Shaping a nanobody against a bacterial DUF1667 protein

The target, a bacterial DUF1667 domain-containing protein or one domain of it: MKILTCIVCPVGCKIKIDEDGNIQGARCDRGVGFVKRELLSSERILTTTVKIEGGIVRVIPVKSSRPVSKNKLRDIVKRISNISVPAPINRGDVVYEDNDVKLVATRSVPEREDV

The starting nanobody: EVQLQASGGGLVQAGGSLRLSCAASGRTKRIYASAWFRQAPGKEREFVTAIKWISGETSYTDSVKGRFTISRDNAKNTVYLEMNSLKPEDTAVYYCATTIVVRGGTGSSESEYDYWGQGTQVTVSS

Predicted structure:
């Protein structure tokens, strides 16, 4: 059960959201709209790329293993922009982890053959 | 899925030298970083040195700078610790550690490493 205070008007309604997503306590359509915007996840799966060393391509697509807070996304992307991971990588390998995120490869990248 | 075997420890006089080896097997091409830690009797295990396998970047704890050198041999999947000008204070069990997962630290924390060797004893007599 989550409780939100509507800020759309001076009344300040307390709006309750149960586990099924049902909304109670809204007095107007603007309060319902406010709750729907707050229920848009404050978290989302991060999808991005990470540099790869020695692979047949230079980057590997990754996703977070769990949804990540929206307010952390920019910092996480900044932290990983400078890292490089060694090939070969199999789909499903964890390639990066910190306190905020675990990044998992979404495709396999073979090691590049020497020329 | 990396296995580590540390070796090369022993008894040496103060001022002497010793070379430790850490041989890796398993998914060795995935190794991102390796480190040496040591634990003296009655003390907590402490960071000694680390190396990143791709860049070759190294770091050292202050007490060993200029005396210890970490290196790696890609062909043998082995990390070395060259220890020179040894002191009795260097007496400890030395552990090698590796990770195949990049973590955002400096490489000096034990939590950054998932795979650990059994350790090798280094004893420096006065």
């Amino acid at each position: 059960m989550k409780i939100l205070t509507c800020i759309v008007c001076p009344v300040g309604c307390k709006i309750k959201i149960d586990e099924d997503g049902n909304i109670q306590g809204a007095r107007c359509d603007r309060g319902v709209g406010f709750v729907k915007r707050e229920l848009l996840s404050s978290e989302r799966i991060l999808t991005t790329t990470v540099k790869i060393e020695g692979g047949i391509v230079r980057v590997i697509p990754v996703k977070s293993s769990r949804p990540v807070s929206k307010n952390k996304l920019r910092d996480i992307v900044k932290r990983i922009s400078n890292i490089s991971v060694p090939a070969p990588i199999n789909r499903g390998d964890v390639v990066y982890e910190d306190n905020d995120v675990k990044l998992v490869a979404t495709r396999s990248v073979p090691e590049r053959e020497d020329v | 899925e990396v296995q580590l075997q540390a070796s090369g420890g022993g008894l040496v006089q103060a001022g002497g030298s010793l070379r430790l080896s850490c041989a890796a097997s398993g998914r060795t091409k995935r190794i991102y970083a390796s480190a040496w830690f040591r634990q003296a009797p009655g003390k907590e295990r402490e960071f000694v040195t680390a190396i990143k396998w791709i860049s070759g970047e190294t770091s050292y704890t202050d007490s060993v700078k200029g005396r210890f050198t970490i290196s790696r041999d890609n062909a043998k999947n082995t990390v070395y610790l060259e220890m020179n000008s040894l002191k009795p204070e260097d007496t400890a069990v030395y552990y090698c550690a590796t990770t195949i997962v990049v973590r955002g630290g400096t490489g000096s924390s034990e939590s950054e490493y998932d795979y650990w060797g059994q350790g090798t004893q280094v004893t420096v007599s006065s």

The target site comprises strand residues Glu53, Ser84 to Pro86 and Val95 to Asp98, with loop residues Ala87, Pro88, Asn90, Asp93 and Val94. Numbering runs sequentially along each chain, without an antibody scheme, and residues belong to the nanobody unless assigned to the target. All structures and binding outcomes here are computer predictions, judged by a model's score for the interface rather than measured.

Initially, CDR1 residues Arg27 and Lys29 form salt bridges with target Asp93 and Glu111, respectively, while Arg30 hydrogen-bonds to the backbone of target Pro86. Ile54 in CDR2 rests against target Glu53, Val85 and Pro86. In CDR3, Val101 and Val102 lie against target Tyr96, Val102 shares backbone hydrogen bonds with target Val95 and Glu97, and Arg103 pairs with that glutamate's charge. Each variant is built on the baseline, the best design so far.

Problem: What do Ser55Thr in CDR2 and Ile100Leu and Gly104Pro in CDR3 do?

Solution: They give a better predicted binder, which becomes the baseline. Gly104 only grazes the target, whereas proline sits against target Tyr96 and Asp98. Thr55 makes no lasting contact and Leu100 merely brushes target Val94, like their predecessors. Arg30 also gains a salt bridge to target Asp93. Proline's added surface and stiffness plausibly contribute, though its effect is not isolated.

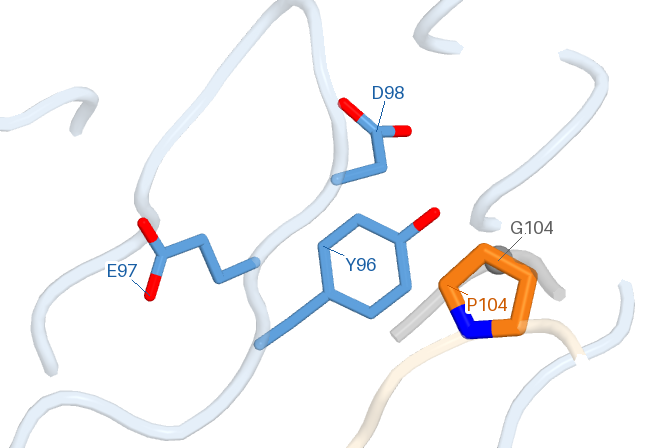
Gly104Pro beside target Tyr96, Glu97 and Asp98, with the old residue gray, the new orange and the target blue. Dashes in these pictures mark polar contacts in a single prediction; the text follows the consensus of the predictions, so the two can differ.

Problem: How does Arg30Ile with Pro104His compare?

Solution: This variant is far inferior by the score. It gives up the arginine that reaches target Asp93 and nearby backbone, along with the proline against target Tyr96. The model cannot place it reliably, so its new contacts are unknown.

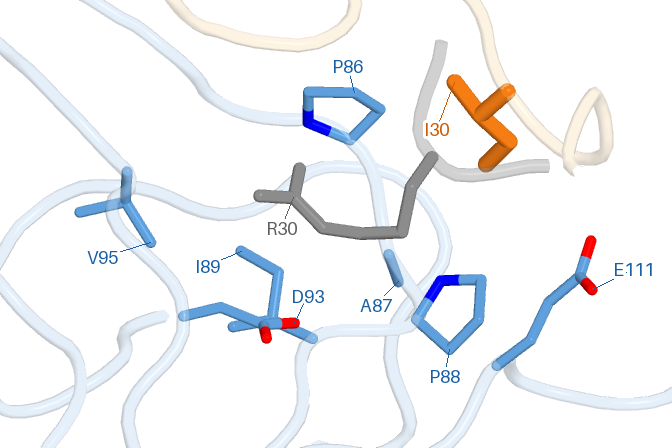
Arg30Ile near target Pro86, Pro88 and Asp93.

Problem: What follows from Lys52Ser and Ile54Val in CDR2, plus Ser108Tyr in CDR3?

Solution: Together they are expected to hurt binding. Valine touches target Pro86 as isoleucine does, and positions 52 and 108 have no persistent partner before or after. The contacts do not explain the decline.

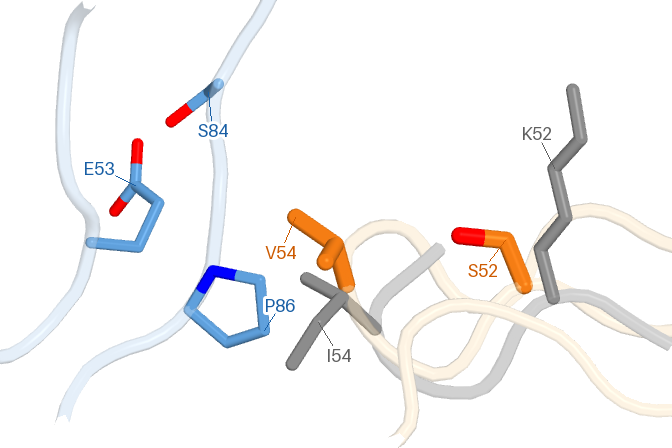
Ile54Val and Lys52Ser with target Glu53, Ser84 and Pro86.

Problem: What happens with Leu100Arg and Pro104Arg?

Solution: The result is a much poorer predicted binder, with no dependable bound structure. Long, charged side chains replace a leucine near target Val94 and the proline against target Tyr96 and Asp98. They may fit poorly despite the acidic residues nearby.

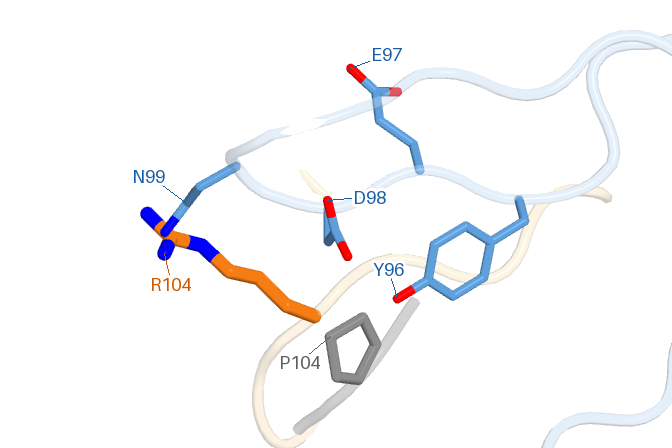
Pro104Arg overlaid on the baseline pose, near target Tyr96 and Asp98.

Problem: How does CDR1 respond to Lys29Arg, Arg30Asp and Ile31Trp?

Solution: Predicted binding is far poorer. Position 29 switches its salt bridge from target Glu111 to target Asp93, which loses its links to Arg27 and position 30. Asp30 lies close to target Glu111, where the like charges probably repel. Trp31, like isoleucine, hardly reaches target Pro86.

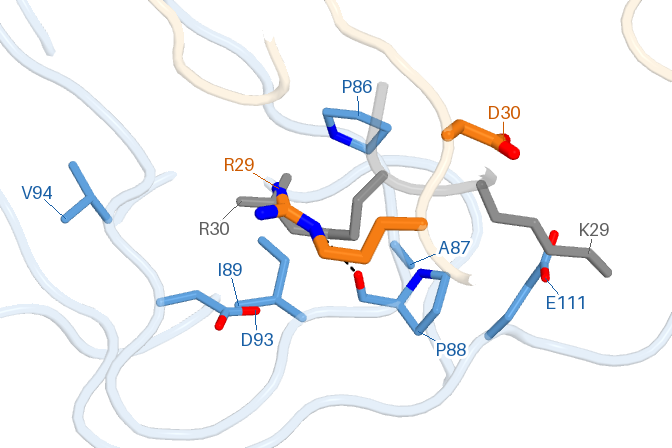
Lys29Arg and Arg30Asp near target Pro88, Asp93 and Glu111.

Problem: Where do Arg30Phe and Val102Thr leave the design?

Solution: By the score, it is greatly inferior, and its placement is uncertain. Phenylalanine cannot reproduce arginine's salt bridge, while threonine brings a hydroxyl to where valine meets target Ile83, Val85 and Tyr96. Either change could be responsible.

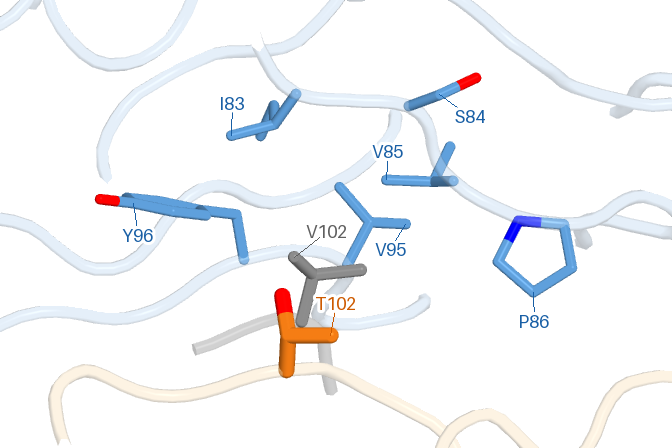
Val102Thr overlaid on the baseline pose, near target Ile83, Val85 and Tyr96.

Problem: What is the effect of Val102Tyr with Pro104Met?

Solution: The pair is expected to hurt. Tyr102 keeps the backbone hydrogen bonds but loses target Val85, which Ile54 now touches. Met104 retains target Tyr96 and trades target Asp98 for target Arg79. Compact side chains may suit this stretch better.

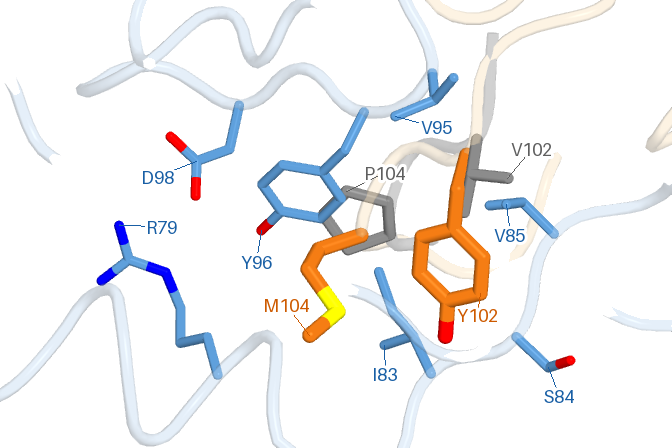
Val102Tyr and Pro104Met among target Arg79, Ile83, Tyr96 and Asp98.

Problem: What does Thr106Asp in CDR3 do alone?

Solution: It is expected to help, and it joins the baseline. Neither residue holds a contact with the target, so direct interactions offer no explanation. An effect on loop shape or overall charge is possible.

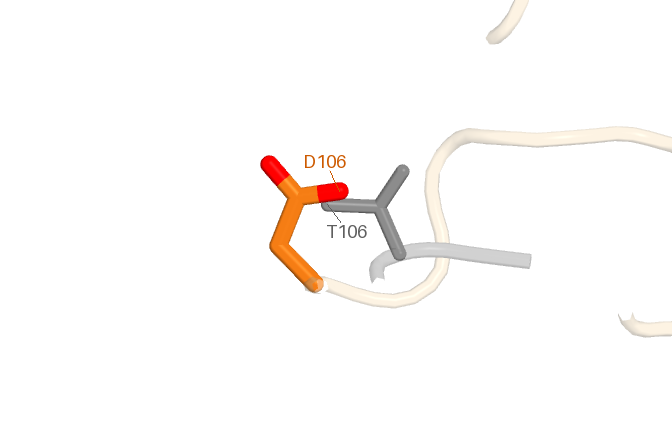
Thr106Asp, with no target residue near enough to show.

Problem: How do Lys29Trp, Arg30Trp and Ile54Trp fare?

Solution: They make a far poorer predicted binder, for which no trustworthy arrangement emerges. The charges that pair with target Glu111 and Asp93 disappear, and three bulky rings may be hard to accommodate around target Pro86 and Pro88.

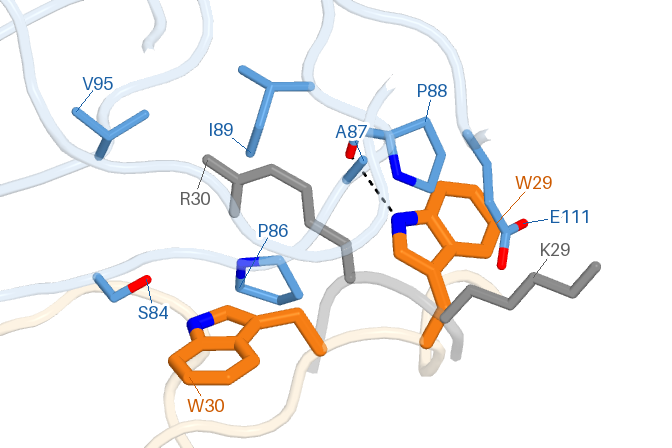
Arg30Trp and Lys29Trp near target Pro86, Pro88 and Glu111.

Problem: What comes of combining Tyr32Phe in CDR1 with Ile54Trp and Leu100Phe?

Solution: The score marks this variant as far inferior. Phe32 loses tyrosine's contact with target Pro86, and Phe100 loses leucine's light touch on target Val94. Trp54 keeps target Glu53 and Pro86 and adds target Gly54. Meanwhile, Lys29 leaves target Glu111 for target Asp93, which Arg27 releases. The larger rings may shift how the loops sit.

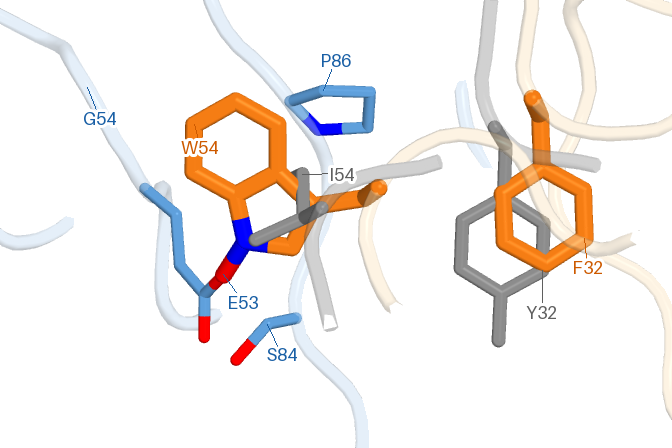
Ile54Trp and Tyr32Phe beside target Glu53, Gly54 and Pro86.

Problem: What about Arg30Asn with Val102Thr?

Solution: These mutations are expected to hurt considerably. Asn30 rests on target Pro86 but lacks arginine's bonds to target Asp93 and the backbone of target Val94. Thr102 preserves valine's contacts and adds a hydrogen bond to the backbone of target Val95, which does not rescue the pair.

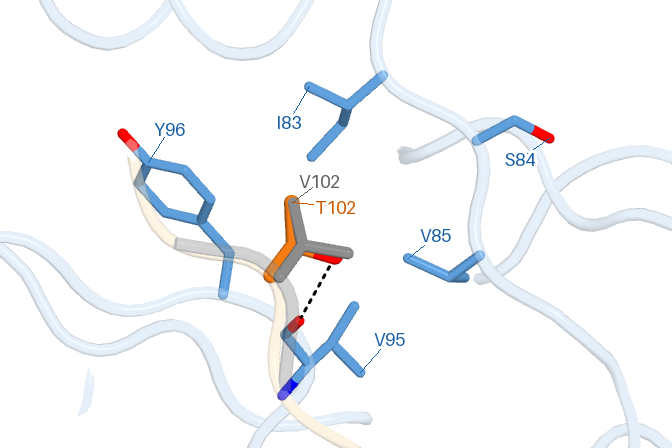
Val102Thr beside target Ile83, Val95 and Tyr96.

Problem: And if Val102Thr accompanies Ile31Val?

Solution: Again the design is a much poorer predicted binder. Position 31 still only skims target Pro86. Thr102 makes its extra hydrogen bond but loses target Ile83, and Arg30 lets go of the backbone of target Val94. Every variant with Thr102 fares badly, suggesting that a hydroxyl is costly on this nonpolar patch, although the mutation never appears alone.

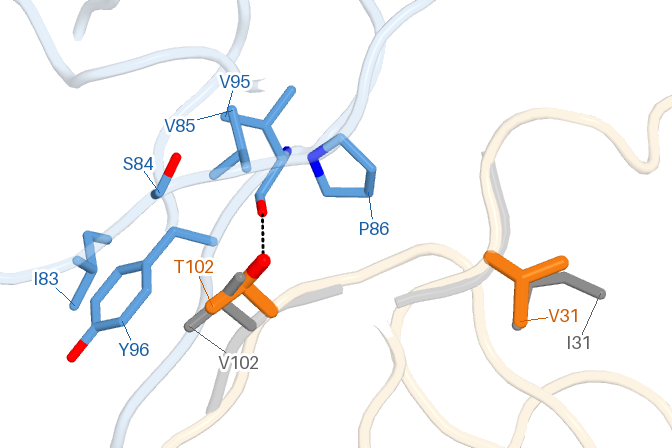
Val102Thr and Ile31Val with target Ile83, Pro86, Val95 and Tyr96.

Problem: How do Arg30Gly and Leu100Ser affect the design?

Solution: The variant is superior by the score, and both mutations enter the baseline. Arginine's bonds to target Asp93 and Val94 give way to a backbone hydrogen bond between Gly30 and target Pro88. Ser100 brushes target Pro86 and Val95 instead of target Val94. Ile54 gains target Ser84, while Lys29 loses target Glu111. Arg30 is thus dispensable here. Smaller residues may let the backbone settle closer, but neither mutation can take sole credit.

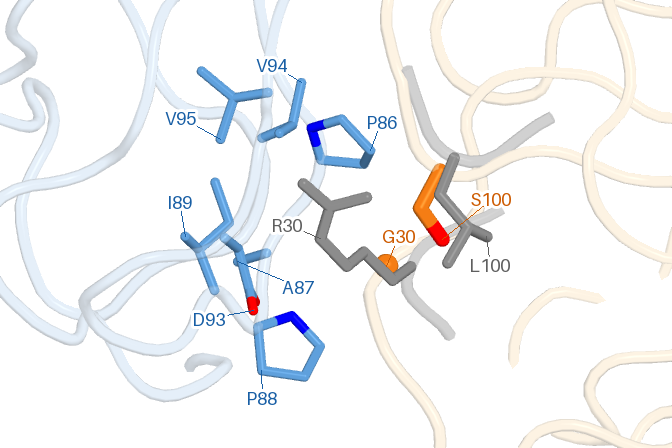
Arg30Gly and Leu100Ser near target Pro86, Pro88, Asp93 and Val94.

Problem: What results from Tyr32Asn and Ser100Ile?

Solution: They are expected to hurt binding greatly. Asn32 still meets target Pro86, and Ile100 lightly touches target Asp93 to Val95. Gly30 loses its hydrogen bond to target Pro88, although Arg27 bonds to that backbone and Lys29 regains target Glu111. Extra bulk at 100 or the missing ring at 32 may displace CDR1.

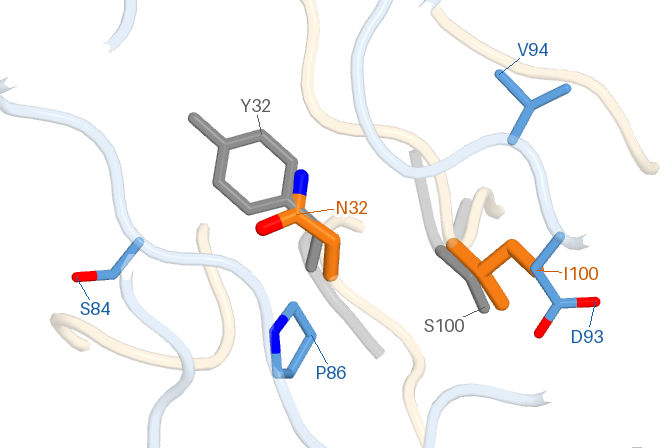
Tyr32Asn and Ser100Ile near target Pro86, Asp93 and Val94.

Problem: How does Lys29Thr compare on its own?

Solution: Predicted binding is essentially unchanged, and the baseline keeps lysine. A salt bridge to target Asp93 gives way to glancing contacts with target Pro88, Asn90 and Asp93. That bridge apparently adds little, perhaps because water competes for the charges.

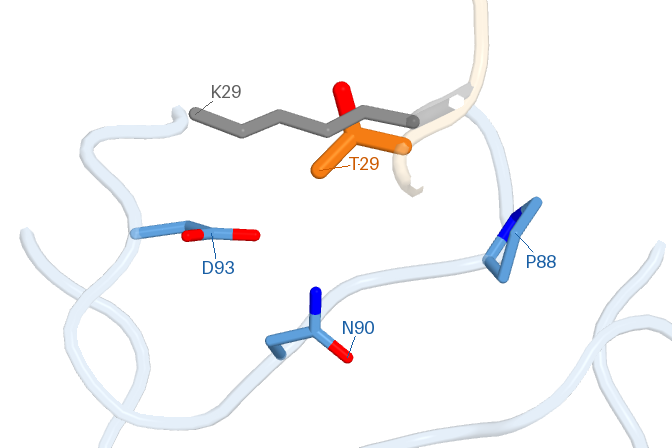
Lys29Thr beside target Pro88, Asn90 and Asp93.

The best design carries Arg30Gly, Ser55Thr, Ile100Ser, Gly104Pro and Thr106Asp. It is a far better predicted binder than the start, with a confidently modelled interface.

Its sequence: EVQLQASGGGLVQAGGSLRLSCAASGRTKGIYASAWFRQAPGKEREFVTAIKWITGETSYTDSVKGRFTISRDNAKNTVYLEMNSLKPEDTAVYYCATTSVVRPGDGSSESEYDYWGQGTQVTVSS

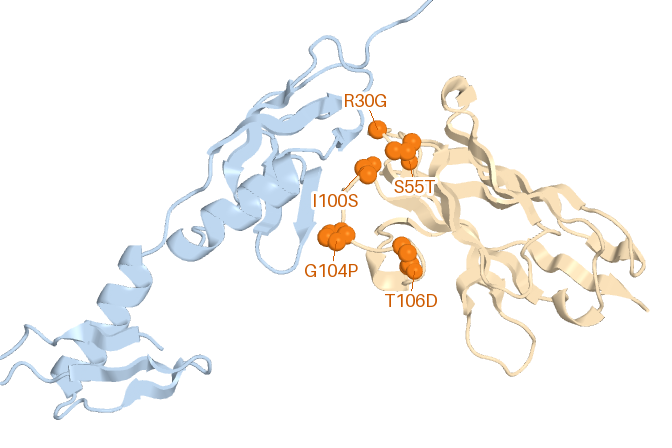
The final complex, with the target pale blue, the nanobody pale orange and side chains differing from the start as orange spheres.

The predictions favor a CDR3 that pairs its backbone with target Val95 and Glu97 through a compact, nonpolar Val102. Around it, Val101 covers target Val94 and Tyr96, Arg103 bridges to target Glu97, and Pro104 meets target Asp98, though positions 101 and 103 are never varied. Aspartate is favored at 106 without a direct contact. Tyr32 and Ile54 supply packing around target Pro86, and small residues at 30 and 100 are favored together, with Gly30 bonding to the backbone of target Pro88. Position 29 need not be charged.

With the caution that these mutations come in combinations, the predictions argue against threonine or tyrosine at 102, replacing Pro104 with larger residues, aspartate at 30, and bulky rings at 30, 54 or 100.